# Shaping a minibinder against a YbjN domain-containing protein

The target is a YbjN domain-containing protein from Rhodobacterales.

Target sequence: MFLKWSLLALLVSAPAFAQEMTPKAEYSPQMVALEAALDRQGTVDRGWRAHGEPVLYGALSAVTHIVHYRAYFEDCAAQTDCQRVDFLAKYDAASYTKDPDRLELFMAEHPGARVAYHVSEPVMIVQMSASLDPALSKKDIRQIVTSWSALLYDVNNDLYLPNITSN

Starting minibinder sequence: MSDLDDPNRPLNIEEDLDEFNRRGYEVVMTPIPGSKLANVTVYRNDGSREPEVTYQFVRRADAFAILARLI

Computed backbone of the complex, before any changes:
Amino acid sequence: MFLKWSLLALLVSAPAFAQEMTPKAEYSPQMVALEAALDRQGTVDRGWRAHGEPVLYGALSAVTHIVHYRAYFEDCAAQTDCQRVDFLAKYDAASYTKDPDRLELFMAEHPGARVAYHVSEPVMIVQMSASLDPALSKKDIRQIVTSWSALLYDVNNDLYLPNITSN
Amino acid sequence: MSDLDDPNRPLNIEEDLDEFNRRGYEVVMTPIPGSKLANVTVYRNDGSREPEVTYQFVRRADAFAILARLI
């Protein structure tokens, strides 16, 4: 029994070199509520960026396709008190319209959405940011997820070439 | 006739451009004719002449937020 604890103490001694054994920071209540709301809409898994910043890897059904996205937590004090979330989804640019008039109309109808086409990695990028102010209720957090899900639906409904029913 | 009168000149939000310049980048916006959208090209400001990256069909107001996430 003491030999088991001695071996665990050796593992704990390894964390004296800090970074391999340090636990990831726990999510704040807003971050947990956001994760739970995303999980109701699809799948979501926790991850961490190279410097310990939290990120969610998610997937949602949007019209005809499953859309994979990331939710980057930002403005974090000690990795647990993040004040903002940045959603990012990447699409195969070849499958989506490059008509400037249609894109301009879409962006005017979705003023919170940010769209860009990366030239050398031919992807369409869609972003949305939201505040995670500690004063936000669980209902407010659910509305963030509703807005993100609705945006992903409208991208596939309005910009995905096979779904554009031009007359 | 000055560069300041050029409709193709860079983004009007000088604070954003100054921040990218401090990070080692120059950002050039090229309007798409007949559109409120532009193409955004990022250069290193270390004398390199090749673009670091180009993004198409960007609202000018979104340029900083898009670039800050993607650079």

All structures and binding outcomes described here come from computation, and none has been measured.

## The second helix, third strand and nearby loop

The first variant carries R69D in the binder's second helix, and the predicted effect is neutral. R69 forms salt bridges with target E74 and D86 and rests against Y72, but it also lies near the like-charged target R49. Aspartate makes no lasting contact. Giving up the salt bridges costs little, perhaps because repulsion from R49 offsets their value. The starting design remains the baseline.

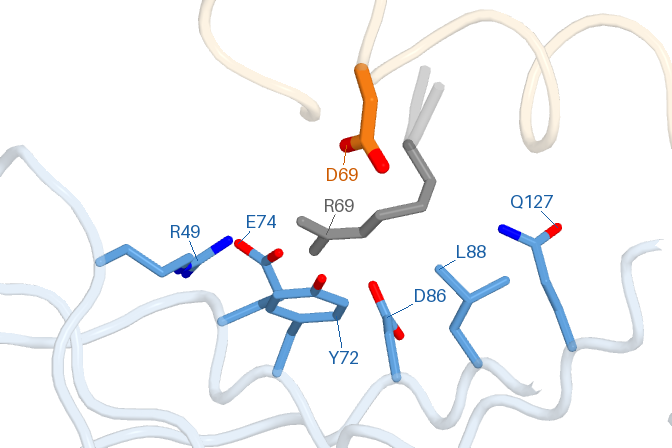
R69D near target R49, Y72, E74 and D86, with the old side chain in gray, the new one in orange and target residues in blue. Throughout, dashed lines are the polar contacts of just the one model drawn; a bond that most other predictions lack is treated as absent in the text.

For Y55D, in the binder's third strand, the predicted effect is strongly negative. The tyrosine lies against target A116, H118 and I125, whereas the aspartate variant has no reliable binding pose. A short, charged side chain is probably a poor cover for this largely nonpolar patch.

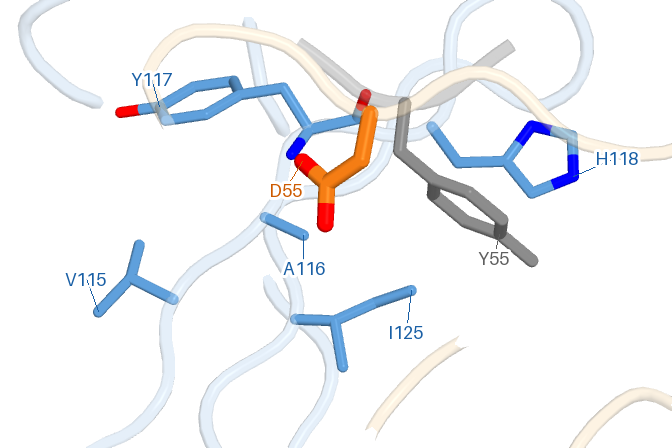
Y55D beside target A116, H118 and I125, with the variant laid onto the earlier design's pose.

K36E+L70K also has a strongly negative predicted effect. Binder K36, in a loop, touches target E104 and hydrogen-bonds to it through the backbone, while L70 in the second helix has no persistent contact. The variant cannot be placed on the target with confidence. A glutamate next to E104 could be repelled, but the two changes cannot be judged separately here.

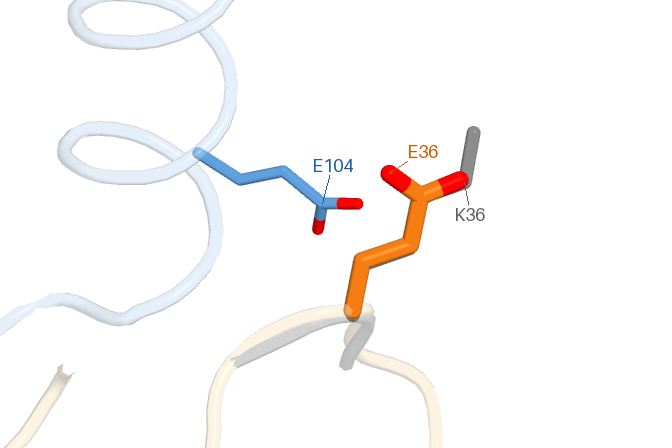
K36E beside target E104.

Lengthening an acidic side chain with D62E gives a large negative predicted effect. D62 sits in the binder's second helix against target R114, and with glutamate the pose becomes uncertain. Since the charge is preserved, the result suggests that length and geometry matter at this position.

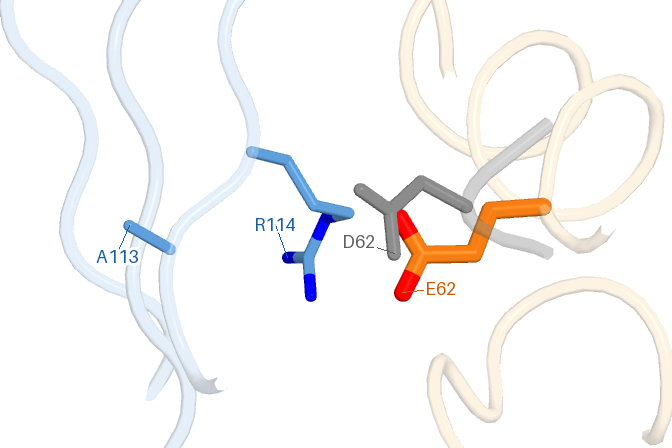
D62E near target A113 and R114.

The predicted effect of I66V is negative. Isoleucine reaches from the same helix to both R114 and A116 of the target. Valine, one carbon smaller, keeps R114 but loses A116, which probably leaves the helix less snug against the target's sheet.

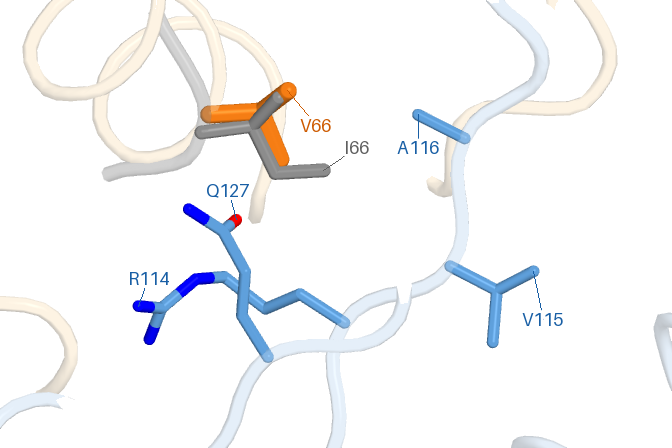
I66V with target R114, V115 and A116.

With L37W+A65K, the predicted effect is sharply negative. Binder L37 nestles against L103, E104 and M107 on a target helix, and binder A65 lies against target R114. No dependable pose emerges for the variant. Tryptophan may be too bulky, or lysine may bring an unwelcome positive charge to R114, and either could be responsible. The baseline is still the starting design.

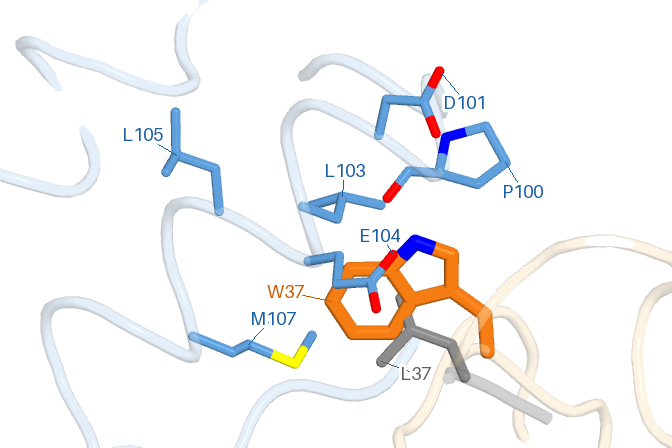
L37W near target L103, E104 and M107, with the variant laid onto the earlier design's pose.

## The N-terminal loop

D5R reverses a charge near the binder's N-terminus, and its predicted effect is positive. The aspartate has no stable contact, but arginine forms a salt bridge with target E74. There are apparent costs: R5 lies near target R49, binder D3 comes close to the like-charged E74, and binder R59 loses its hydrogen bond to the backbone of target M107. The new salt bridge seems to outweigh them, and D5R is carried forward as the baseline.

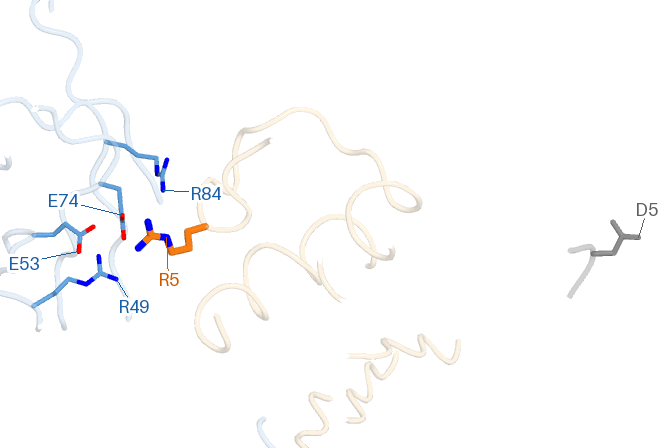
D5R near target R49, E53, E74 and R84, with the old binder laid onto the new pose.

## The loop at the target helix and the strand pairing

Next comes S35E+L37V, whose predicted effect is strongly negative. In the baseline, binder S35 hydrogen-bonds to target E104, and L37 contacts L103, E104 and M107. The variant has no trustworthy pose. Glutamate could repel E104, and the shorter valine could fall short of the target helix, although neither change is tested alone.

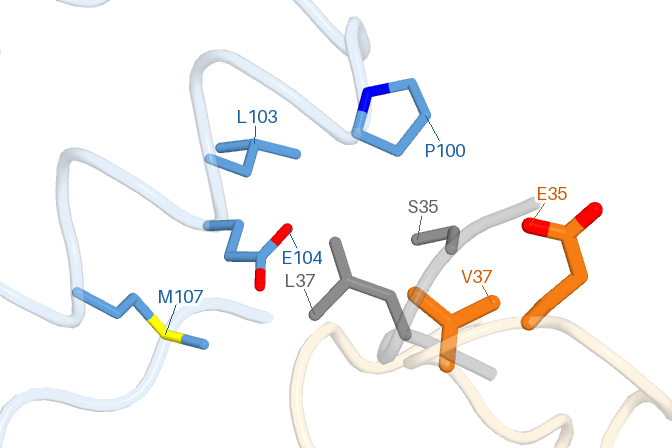
L37V and S35E facing target P100, L103, E104 and M107.

Q56M+V58N produces a large negative predicted effect. Binder Q56 pairs backbone to backbone with target Y117 and touches V119, while V58 rests on target A116. After the changes, the pose is unresolved. Methionine can in principle make the same backbone bond, and asparagine is more polar than valine and less suited to a strand. That casts some suspicion on V58N without settling the matter.

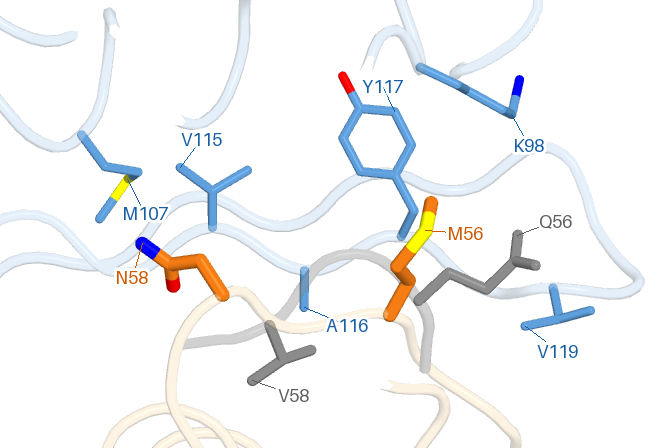
Q56M and V58N alongside target A116, Y117 and V119.

The predicted effect of G34Q+L37H is strongly negative as well. Binder G34 has no regular target contact, L37 packs against the target helix, and the variant yields no convincing pose. Glycine may allow a loop shape that glutamine resists, or the more polar histidine may fit poorly against target L103 and M107. Each replacement of L37 has come with a second change, so its importance remains an inference.

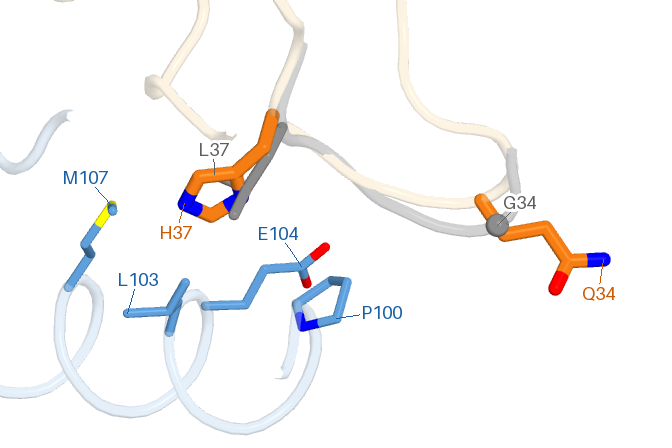
L37H and G34Q near target L103, E104 and M107, with the variant laid onto the earlier design's pose.

## Loop and helix side chains

Replacing a proline in the N-terminal loop with P7F has a strongly negative predicted effect. In the baseline, P7 sits against target R84 and S129. Phenylalanine, despite its size, keeps no lasting contact. Proline restricts the backbone, so it may hold this loop in a shape that meets the target.

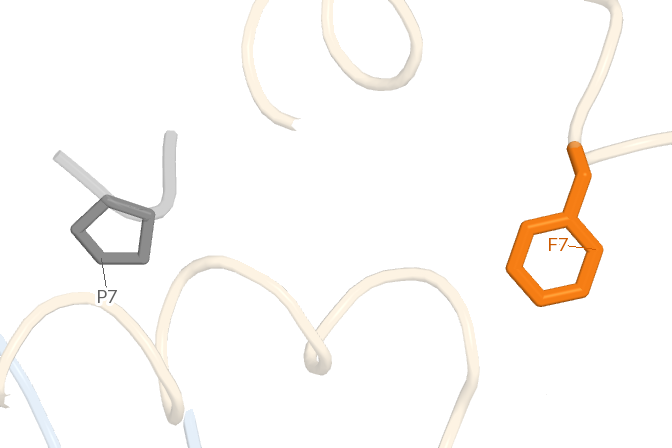
P7F, with the old binder laid onto the new pose and no target residue close enough to be drawn.

For K36L, the predicted effect is again large and negative. Lysine's packing and backbone hydrogen bond with target E104 give way to an uncertain pose. This time position 36 changes alone, showing that it is sensitive in its own right. Leucine and the earlier glutamate both remove a positive charge beside E104, a plausible shared cause, although the lysine makes no salt bridge there in the model.

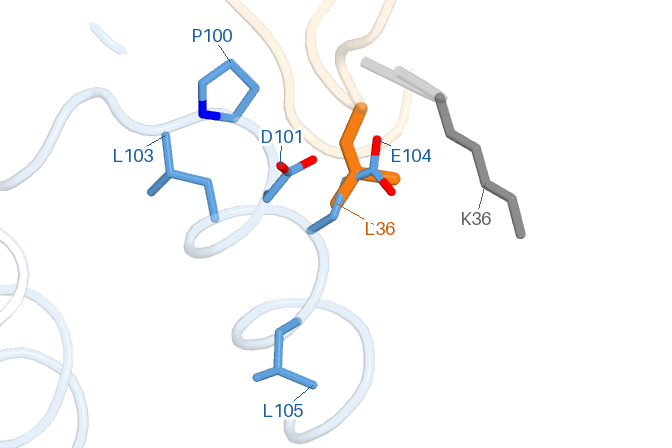
K36L near target P100, D101 and E104, with the variant laid onto the earlier design's pose.

D62T proves strongly negative in its predicted effect. Aspartate lies against target R114, while the threonine variant cannot be positioned reliably. Threonine lacks the charge and glutamate has extra length, so together they suggest that this site needs a short acidic side chain.

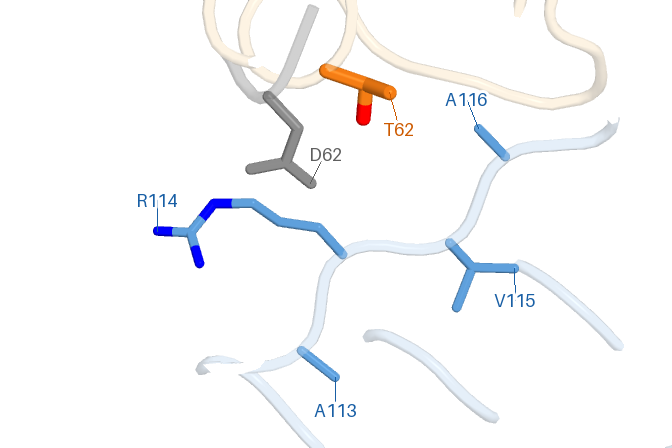
D62T near target A113, R114 and A116, with the variant laid onto the earlier design's pose.

Combining P7K+I66V gives a strongly negative predicted effect. Lysine loses the proline's contacts with target R84 and S129, and valine again keeps R114 while losing A116. I66V alone was less damaging, though on the earlier baseline, so P7K probably adds to the loss. That agrees with P7F in pointing to a role for the proline ring. The baseline still carries only D5R.

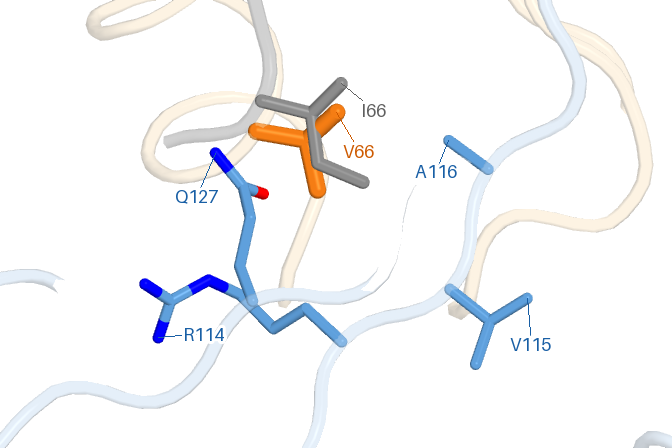
I66V with target R114, A116 and Q127.

## The sheet around target H118

Y55L+L70Y changes the binder's third strand and second helix together, and the predicted effect is strongly positive. L55 keeps the old tyrosine's contacts with target A116 and H118 but gives up I125, and binder V53 no longer touches H118. At position 70, where leucine had no steady partner, tyrosine packs against target H118, E121 and I125 and hydrogen-bonds to K90 and E121.

Tyrosine suits such a mixed surface because its ring covers nonpolar atoms while its hydroxyl meets charged groups. Leucine, unlike the earlier aspartate, keeps position 55 nonpolar and may leave room for that ring. The gain belongs to the pair, since neither change is tested alone, and both join D5R in the baseline.

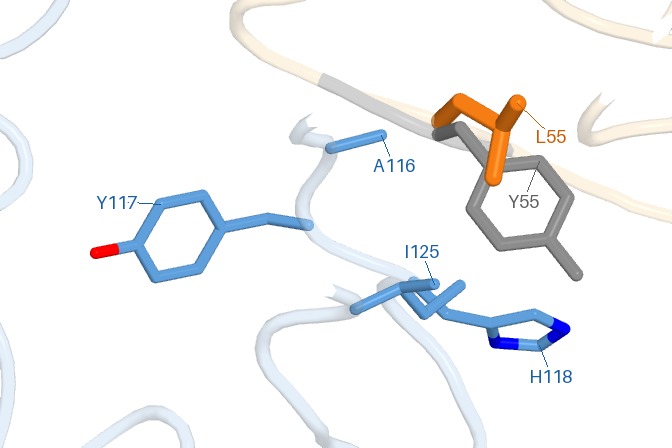
Y55L beside target A116, H118 and I125.

## Around the target's P100

The predicted effect of S35R is essentially neutral. Serine's hydrogen bond to target E104 is replaced by salt bridges with D101 and E104, plus packing against P100 and E104. Meanwhile binder K36 stops packing on E104, and binder F57 loses P100. Arginine appears to gain contacts at its neighbors' expense, and the baseline keeps serine.

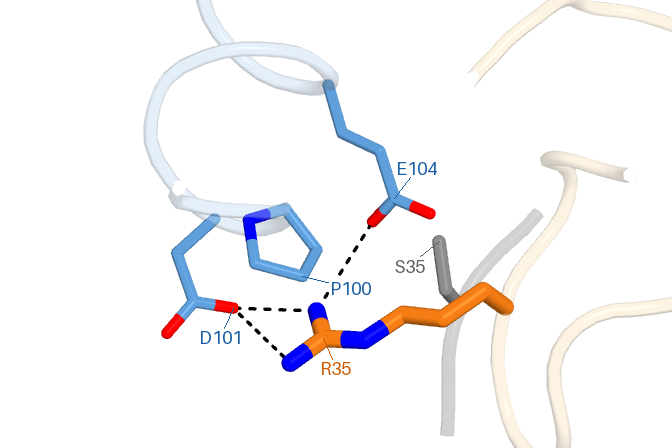
S35R with target P100, D101 and E104.

Shrinking a third-strand side chain with F57V has a large negative predicted effect. Phenylalanine fits among target K98, P100, L103 and Y117, where the target's helix meets its sheet. Valine loses all of these and touches only A116. It is hydrophobic, but apparently too small to fill the space. F57 stays in the baseline.

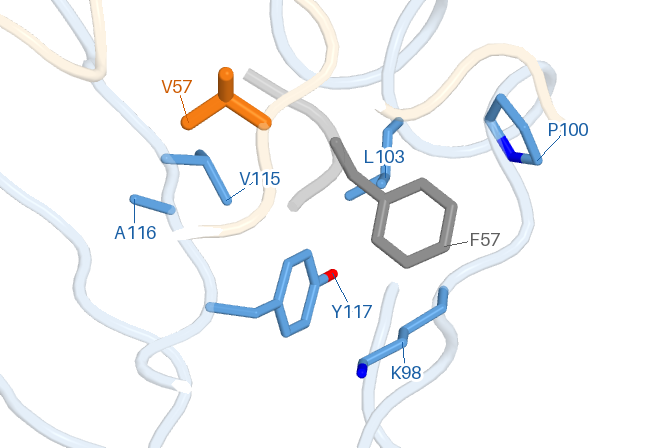
F57V among target K98, P100, L103, A116 and Y117.

## The sheet around target D86 and L88

With R69I, the predicted effect is positive. Isoleucine gives up arginine's salt bridges with target E74 and D86, its packing on Y72 and its closeness to R49, and instead rests on target L88. The N-terminal loop also adjusts. Binder R5 packs on D86, forms a salt bridge with it and moves clear of R49, and the backbone of binder S2 hydrogen-bonds to target R84. Binder D3 and D6 lose their salt bridges with R84.

Removing the arginine with R69D brought no gain on the starting design. The benefit here may therefore come from the nonpolar contact with L88, from freeing D86 for R5, or from both. R69I is carried forward.

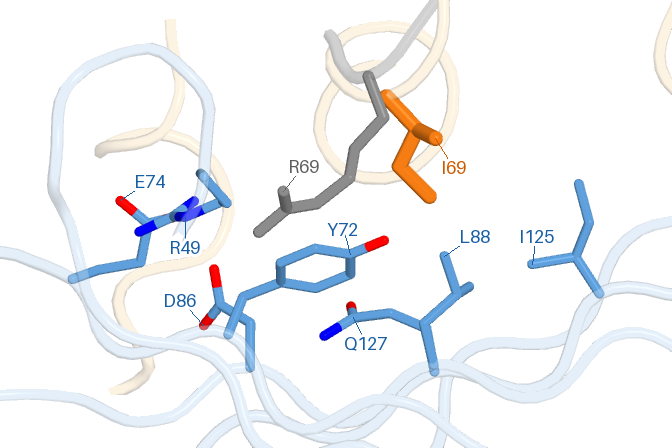
R69I near target R49, E74, D86 and L88.

## What the target wants from a binder

The best design carries D5R+Y55L+R69I+L70Y. Its modelled interface is confident, and its predicted binding is far better than that of the starting design.

Final sequence: MSDLRDPNRPLNIEEDLDEFNRRGYEVVMTPIPGSKLANVTVYRNDGSREPEVTLQFVRRADAFAILAIYI

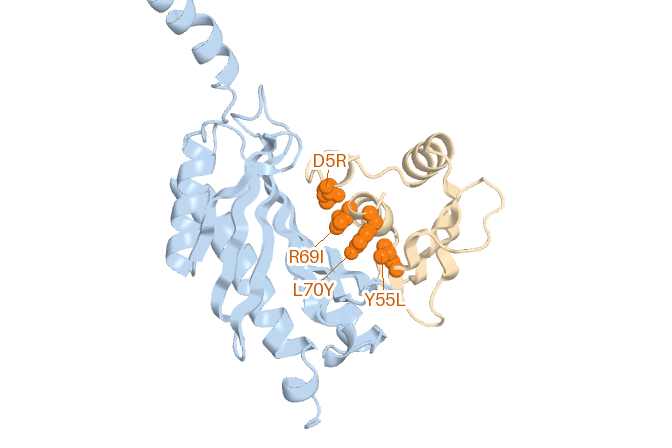
The whole final complex, with the target in pale blue, the binder in pale orange and side chains that differ from the start as orange spheres.

The predictions favor a binder strand that pairs with the target's sheet, through the backbones of binder T54 and Q56 with target V119 and Y117. Along it, they favor a large ring at F57 and nonpolar side chains at 55 and probably 58. The following binder residue, R59, hydrogen-bonds to the backbone of target P111 and A113.

On the binder's second helix, the favored residues are aspartate at 62 to pair with target R114, isoleucine at 66 to reach A116, and isoleucine at 69 against L88. Tyrosine at 70, together with leucine at 55, serves the surface around target K90, H118, E121 and I125.

In the binder's loops, the predictions favor arginine at 5 near the target's acidic residues, proline at 7 against R84 and S129, and lysine at 36 beside E104. Leucine is the safest choice at 37, while 35 accepts serine or arginine.

They argue against smaller side chains at 57 and 66, aspartate at 55, and even modest substitutions at 62. Salt bridges alone are a poor guide: those added at 35 bring no predicted gain, and those at 69 can be traded for nonpolar packing.